User: How can a nanobody grip a surface where nonpolar rings lie among charged and polar side chains? The site spans loops and helices of an HD domain-containing protein from Archaeoglobi.

The target is: MDVPEDVQRLWDKYKLDESVRRHCLTVARVAMKIAENIRKKGHEVDMDAVLKGALLHDIGRAITHDPFQHFIKSAEILRKEGVDEKIVRIAERHFSAGINAEEASKLGLIPKNYMPETLEEKIVSFADNLAMGVREGTFEEFMRRLEEIDRKNPEMRWLTERTRERARKMKEELERLSGLVF

The starting nanobody is: DVQLVESGGGLVQPGGSLRLSCVASGFTLGMHLMGWVRQAPGKGLEWVSDIDVFGDTYYADSVKGRFAISRDNAKNTLYLQMNRLKPEDTAVYYCARHSGPSKGTGKIIVDIAGQGTQVTVSS

Computed backbone of the complex, before any changes:
Amino acid sequence: MDVPEDVQRLWDKYKLDESVRRHCLTVARVAMKIAENIRKKGHEVDMDAVLKGALLHDIGRAITHDPFQHFIKSAEILRKEGVDEKIVRIAERHFSAGINAEEASKLGLIPKNYMPETLEEKIVSFADNLAMGVREGTFEEFMRRLEEIDRKNPEMRWLTERTRERARKMKEELERLSGLVF
Amino acid sequence: DVQLVESGGGLVQPGGSLRLSCVASGFTLGMHLMGWVRQAPGKGLEWVSDIDVFGDTYYADSVKGRFAISRDNAKNTLYLQMNRLKPEDTAVYYCARHSGPSKGTGKIIVDIAGQGTQVTVSS
């Protein structure tokens, strides 16, 4: 997979770790496979937005380890750099199966909607959930990761229960649109 | 009132071990990015280690493989196990709650920290 020059420039500017770059490449491969199959079934998909959204979704990890900050920081970086807002929102809304404004407030985040809404946003969010570091995983592996989170921090269960419901619905939607099985 | 209280520091020979503890009150430790920073005499703050809400851990290169961060949510307590200690590990160690960027190459932003515990590694 060729990395667009504008993406490579941003990765280099923020000194994004090689392991994170490889993870973003994995997410992009999964996302582009889903997007291509959806397009083949006659739906319009902005392929450039999916590619660049996937490659840039984790750029906030250049400045934070906090899983609840990294998608916010990705959006901040990309807006500062003048990236197309469609791509910025893909990064901003990619984490897990989405976080709504009420949940963001309860978590102490800027209280706004971080739910994937467009098809491109859903594709990248879902592809990120399937990625196991630098390897394409399965939906079952993602669900097992949520169980491990519950075990390590039971106080997160209120959110992970919502994540499970949202992720199942997203899986069904993307399977129907793409013809793939996850 | 939110508070962090560190303990477990002391004098130890090179190659020795110490376990630091940090008891949190007034907030739930497991719902935040928590970590350890240190300050050697005459130096600025240095990031040491973090643990996030999902239990994933992060370490500065200078301590990786020697230090282990952990927490016990039932006791609202954060730990730092320090093994194979070196004279350059001598510092006051602070338990910290982070509210922003926490990378060791950027600014360290800490919204709450304790009073610190002294670790001295000397022959």

Reply: It has to cover nonpolar surface while giving partners to the polar groups it shields from water. All structures and changes in binding here come from computation, not measurement. Numbering runs sequentially along each chain, without an antibody scheme.

User: What does p.Gly104Tyr do in the binder's CDR3 loop?

Reply: It comes out ahead in the prediction and becomes the incumbent, the design that further mutations build on. Glycine has no stable contact, whereas tyrosine rests against target Tyr14. Binder Pro101 also gains contact with target His65, and binder Lys103 forms a backbone hydrogen bond with target Ala62. The ring probably adds buried surface and helps seat the loop.

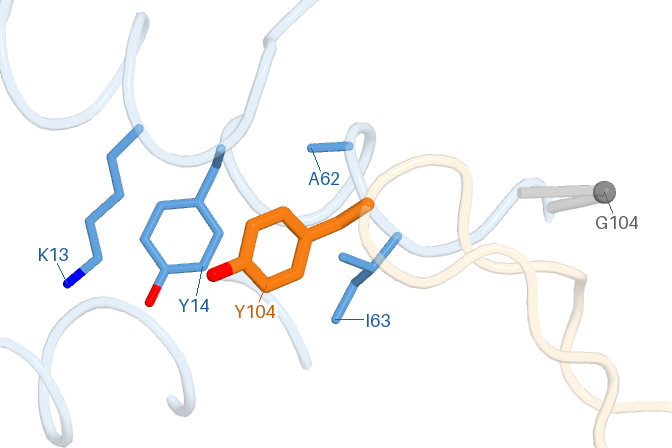
The p.Gly104Tyr site, old binder overlaid on the new pose, with the old residue gray, the new orange, and target Lys13, Tyr14, Ala62 and Ile63 blue. Throughout, dashed lines are the polar contacts of just the one model drawn; the discussion ignores those that don't recur across predictions.

User: And p.Ser102Trp/p.Lys103Phe, just beside it?

Reply: This variant falls far behind in the prediction. In the incumbent, Ser102 touches target Ile63, while Lys103 forms a salt bridge with target Asp17. The variant cannot be placed reliably on the target. Lost charge pairing or added bulk could be responsible, but neither mutation is isolated.

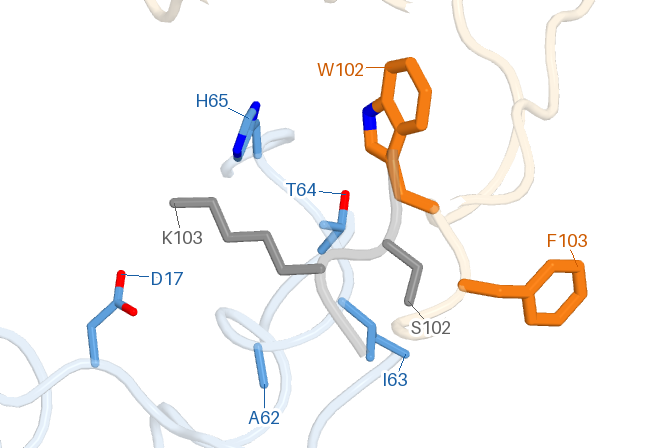
Mutations p.Ser102Trp/p.Lys103Phe overlaid on the earlier pose, near target Asp17, Ala62 and Ile63.

User: How does p.Gly30Ser fare in CDR1?

Reply: It comes out ahead and is carried forward. Serine keeps glycine's backbone hydrogen bond to target Asn153 and adds one through its hydroxyl. That plausibly outweighs the loss of binder Asn73's bond to the same residue.

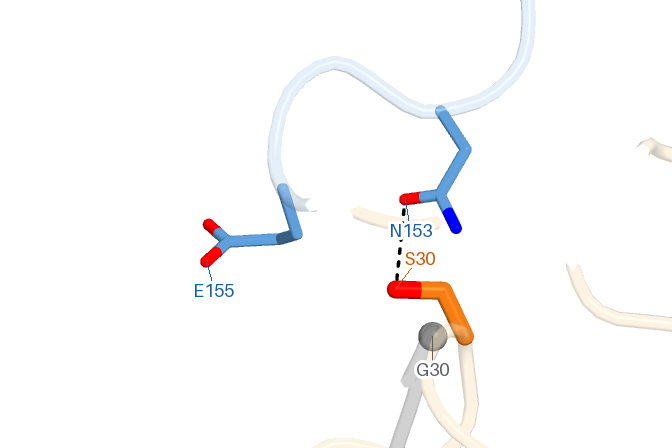
Mutation p.Gly30Ser beside target Asn153 and Glu155.

User: What about p.Ser30Asn/p.Asp52Met/p.Asp56His?

Reply: The prediction puts it far behind. It replaces the serine bonded to target Asn153, along with CDR2's Asp52, which lies against target Pro67, and Asp56, which pairs with target Arg145. No dependable pose emerges, so the new contacts are unknown and no single mutation can be blamed.

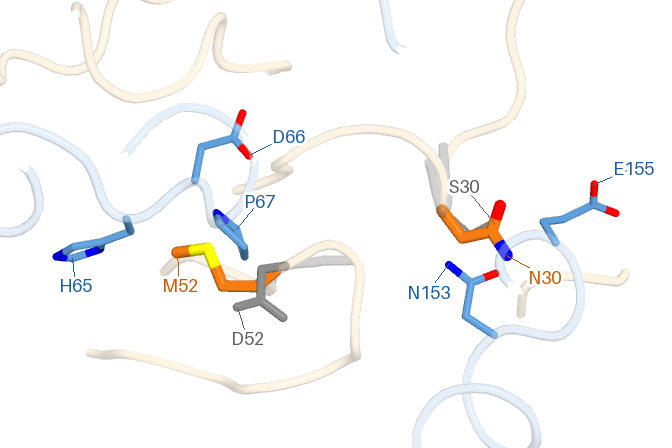
Mutations p.Ser30Asn/p.Asp52Met overlaid on the earlier pose, near target Pro67, Asn153 and Glu155.

User: What happens with p.Thr28Lys/p.Tyr58Val?

Reply: This pair comes out ahead, giving a new incumbent. Threonine only grazes target Glu155, but the longer, positive lysine forms a salt bridge with it. Valine gives up most of tyrosine's contact with target His65. Binder Ser30's hydroxyl switches from target Asn153 to Glu155, while binder Met31 and Val53 lose contact with target Glu155 and Met156, respectively. The charge pair may drive the gain, though the mutations are not separated.

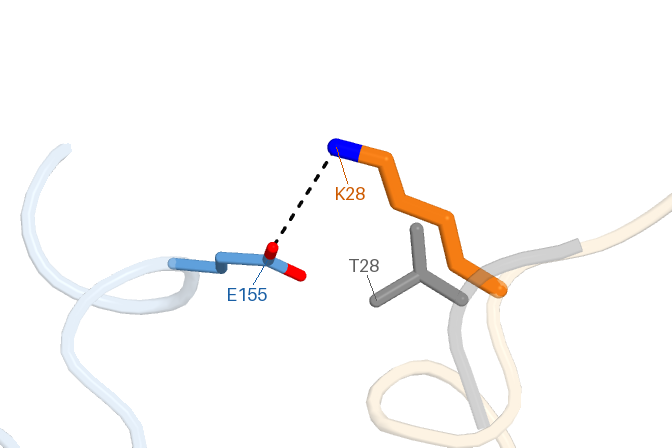
Mutation p.Thr28Lys with target Glu155.

User: And p.Phe54Ser in CDR2?

Reply: It lands far behind in the prediction. Binder Phe54 nestles among target Pro67, Phe68, Phe95 and Ile149. With serine there is no trustworthy pose, probably because a small polar group cannot fill that hydrophobic patch.

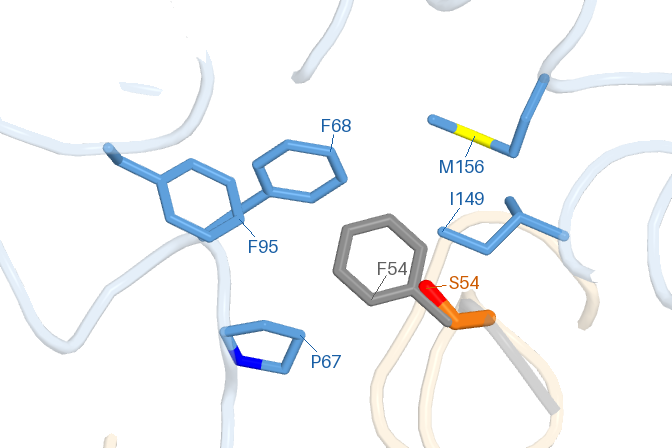
Mutation p.Phe54Ser overlaid on the earlier pose, among target Pro67, Phe68, Phe95 and Ile149.

User: How about p.Phe54Leu?

Reply: Leucine also comes out far behind, again without a reliable pose. Hydrophobicity alone seems insufficient here: the patch probably needs the reach and flat face of the phenyl ring.

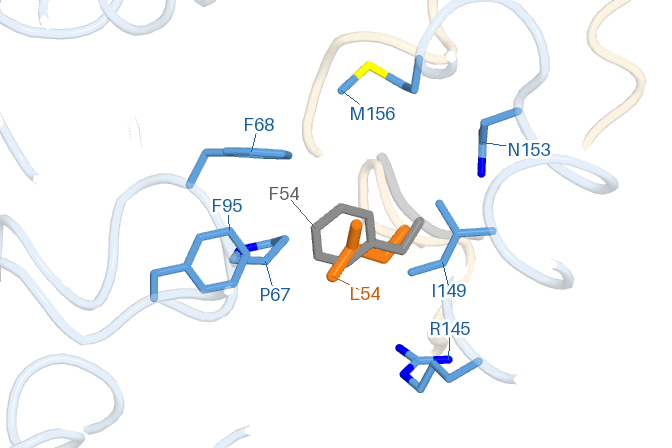
Mutation p.Phe54Leu among target Pro67, Phe68, Phe95 and Ile149.

User: What does p.Asp52Gly do?

Reply: It leaves the variant far behind. The contact with target Pro67 disappears and the nanobody shifts. Binder Met31 now reaches target Phe68 and Leu107, and binder His32 bonds to target Asp66. However, binder Lys28 loses its salt bridge, and binder Trp47 and Asp50 leave target His65. Aspartate may hold CDR2 in a shape that flexible glycine cannot maintain.

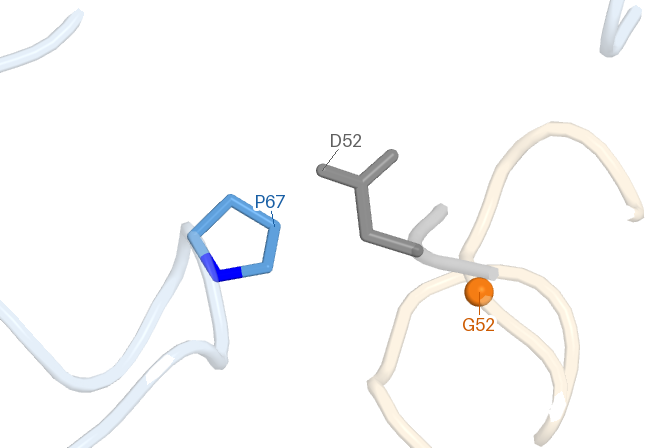
Mutation p.Asp52Gly beside target Pro67.

User: Back in CDR3, what about p.Gly100Arg?

Reply: In the prediction it comes out far behind. Glycine brushes target Ile63 and His65, while arginine only skims His65. The pose moves, and target His65 loses both its backbone hydrogen bond with binder Ser99 and its contact with binder Pro101. There may be too little room for a long side chain.

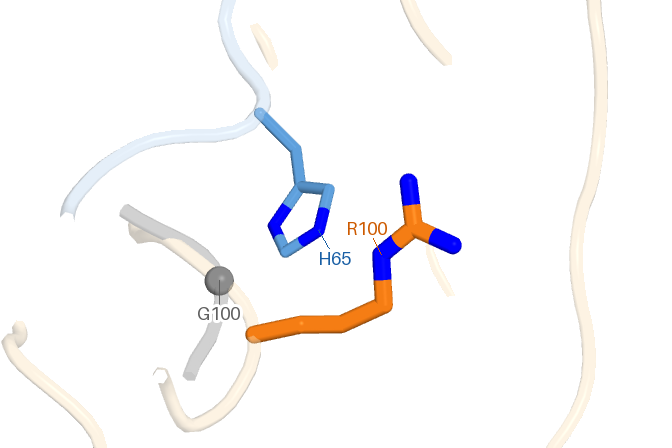
Mutation p.Gly100Arg near target His65.

User: And the opposite charge, p.Gly100Glu?

Reply: That too is far behind. Glutamate touches and hydrogen-bonds to target Thr64, but sits near the target's negative Asp66. Although binder Val58 gains contact with target His65, binder Ser99 loses its backbone bond there, and binder Ser102 and Tyr104 leave target Ile63. Both charges break the same backbone bond, suggesting that size or backbone shape is the shared problem.

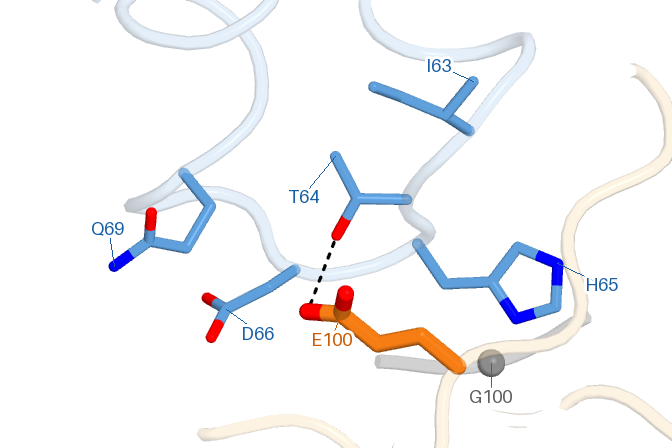
Mutation p.Gly100Glu with target Ile63, Thr64, His65 and Asp66.

User: Where does p.Lys28His stand?

Reply: Far behind the incumbent in the prediction, with no credible pose. Histidine is shorter and mostly neutral, so it is a poor substitute in the salt bridge with target Glu155. Yet earlier designs dock with threonine here, so that loss does not fully explain the result.

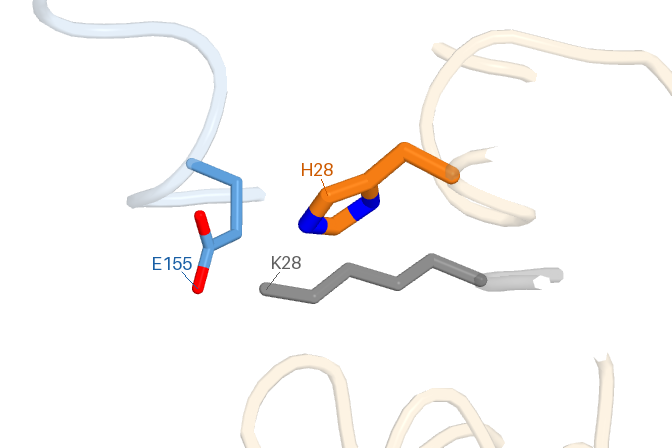
Mutation p.Lys28His beside target Glu155.

User: What about p.Asp56Glu?

Reply: It comes out about level, and the incumbent stays. The longer glutamate loses the salt bridge with target Arg145 and finds no lasting partner, while binder Tyr104 slips off target Ile63. That bridge therefore seems to contribute little to predicted binding.

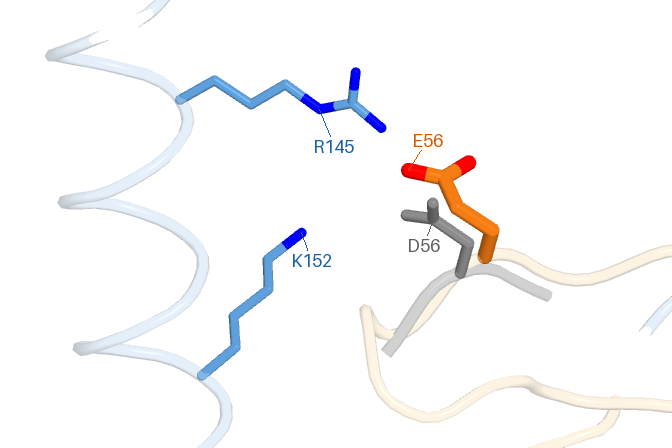
Mutation p.Asp56Glu near target Arg145 and Lys152.

User: How does p.Ser30Asn/p.Leu33Gly/p.Tyr104Phe fare?

Reply: The combination drops far behind. In the incumbent, Ser30 bonds to target Asn153 and Glu155, Leu33 leans on target His65 and Asp66, and Tyr104 meets target Lys13, Tyr14 and Ile63. The variant has no convincing pose, so the effects of changing serine, removing leucine's bulk and deleting tyrosine's hydroxyl cannot be untangled.

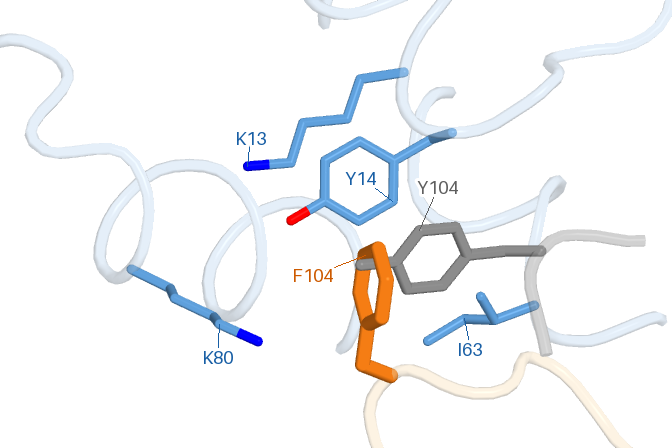
Mutation p.Tyr104Phe overlaid on the earlier pose, near target Lys13, Tyr14 and Ile63.

User: And p.Leu33Trp alone?

Reply: Tryptophan comes out far behind, leaving the nanobody's placement uncertain. Leucine fits against target His65 and Asp66, where a broad, rigid indole may be too large.

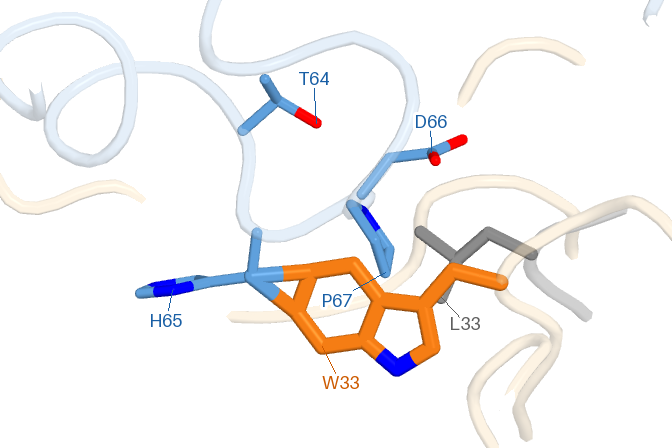
Mutation p.Leu33Trp beside target Thr64, His65, Asp66 and Pro67.

User: What does p.Asp52Trp give?

Reply: Another variant far behind in the prediction, with no reliable pose. The indole could crowd target Pro67, which aspartate touches. Since glycine also fares badly, this position may need a compact side chain that supports the loop.

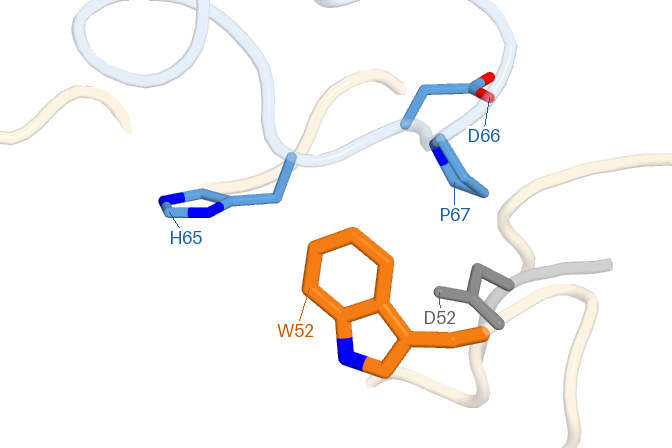
Mutation p.Asp52Trp near target His65, Asp66 and Pro67.

User: How about p.Leu33Arg?

Reply: The prediction places it far behind. Arginine keeps contact with target His65 but loses target Asp66, despite their opposite charges. The nanobody moves, bringing its Met31 and His32 to target Leu107 and its Arg97 to the backbone of target Gly108. Binder Lys28's salt bridge breaks, and binder Trp47 and Asp50 lose target His65. As with tryptophan, a poor fit seems likely.

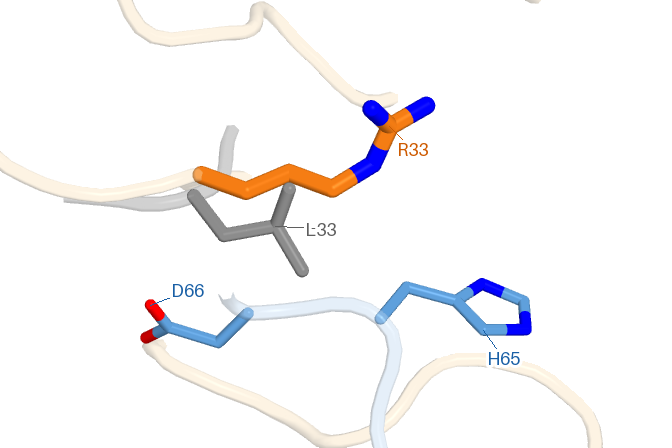
Mutation p.Leu33Arg with target His65 and Asp66.

User: What happens with p.Asp50Glu/p.Tyr104Ile?

Reply: Together they come out far behind. Glutamate preserves aspartate's hydrogen bond and packing with target His65. Isoleucine keeps target Tyr14 but loses Lys13 and Ile63. Binder Ser102 also leaves target Ile63, while binder Lys103 gains packing against target Ala62. The contacts point toward the missing ring, but the glutamate cannot be ruled out.

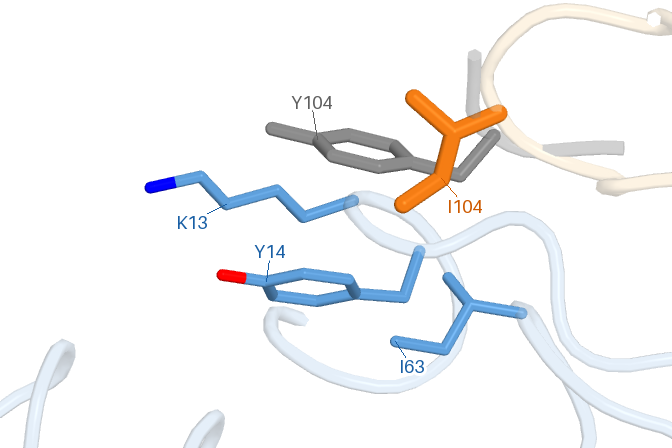
Mutation p.Tyr104Ile beside target Lys13, Tyr14 and Ile63.

User: And p.Lys28Arg/p.Val53His/p.Ser99Thr?

Reply: This variant comes out ahead in the prediction and becomes the incumbent. Arginine maintains the salt bridge with target Glu155, and threonine retains serine's backbone bonds to target Thr64 and His65. Histidine keeps valine's contact with target Phe68 and its backbone bond to target Asn153, and also reaches target Pro67. That wider coverage may help, although the gain belongs to the set.

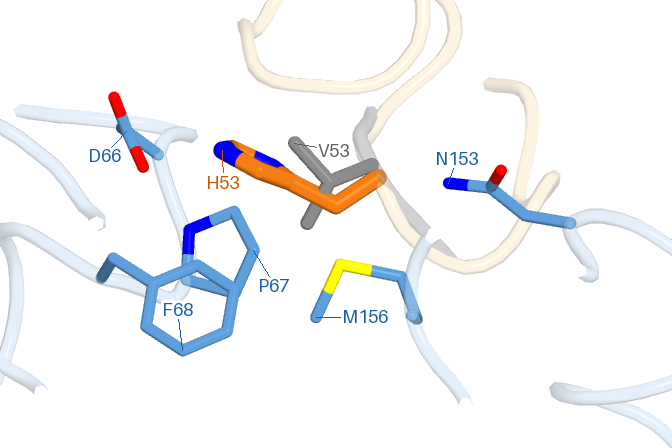
Mutation p.Val53His near target Pro67, Phe68 and Asn153.

User: Which design is best overall?

Reply: The one carrying p.Thr28Arg/p.Gly30Ser/p.Val53His/p.Tyr58Val/p.Ser99Thr/p.Gly104Tyr. It comes out far ahead of the start, with a confidently predicted interface.

Its sequence is: DVQLVESGGGLVQPGGSLRLSCVASGFRLSMHLMGWVRQAPGKGLEWVSDIDHFGDTVYADSVKGRFAISRDNAKNTLYLQMNRLKPEDTAVYYCARHTGPSKYTGKIIVDIAGQGTQVTVSS

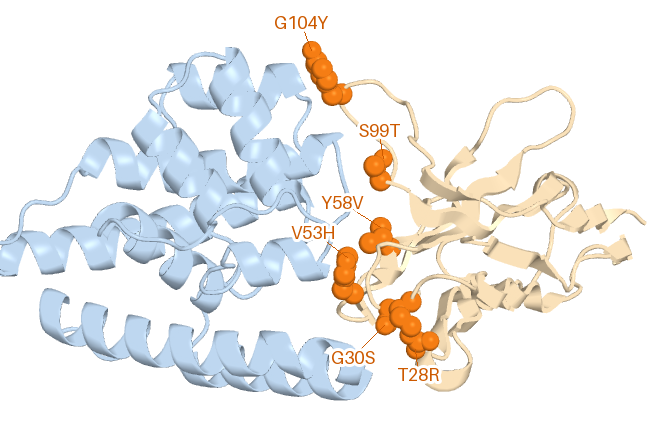
The whole final complex, with the target pale blue, the binder pale orange, and side chains that differ from the start as orange spheres.

User: What does this target want from a binder?

Reply: The predictions favor aromatic rings in separate patches: binder Phe54 against target Pro67, Phe68, Phe95 and Ile149, and binder Tyr104 against target Lys13, Tyr14 and Ile63. They also favor a close fit around the target loop from Thr64 to Phe68, supplied by binder Leu33, Trp47, Asp50, Asp52, His53 and Pro101 and the backbone at position 99. In CDR1, the leading designs offer target Glu155 a long positive side chain at 28 and a small hydroxyl at 30, whose backbone bonds to target Asn153.

The predictions disfavor replacing the binder's ring at 54, enlarging Leu33, swapping Asp52 for glycine or tryptophan, putting histidine at 28, and adding a long charged side chain at Gly100. New contacts do not appear to pay when they loosen the hold on the target's His65 loop.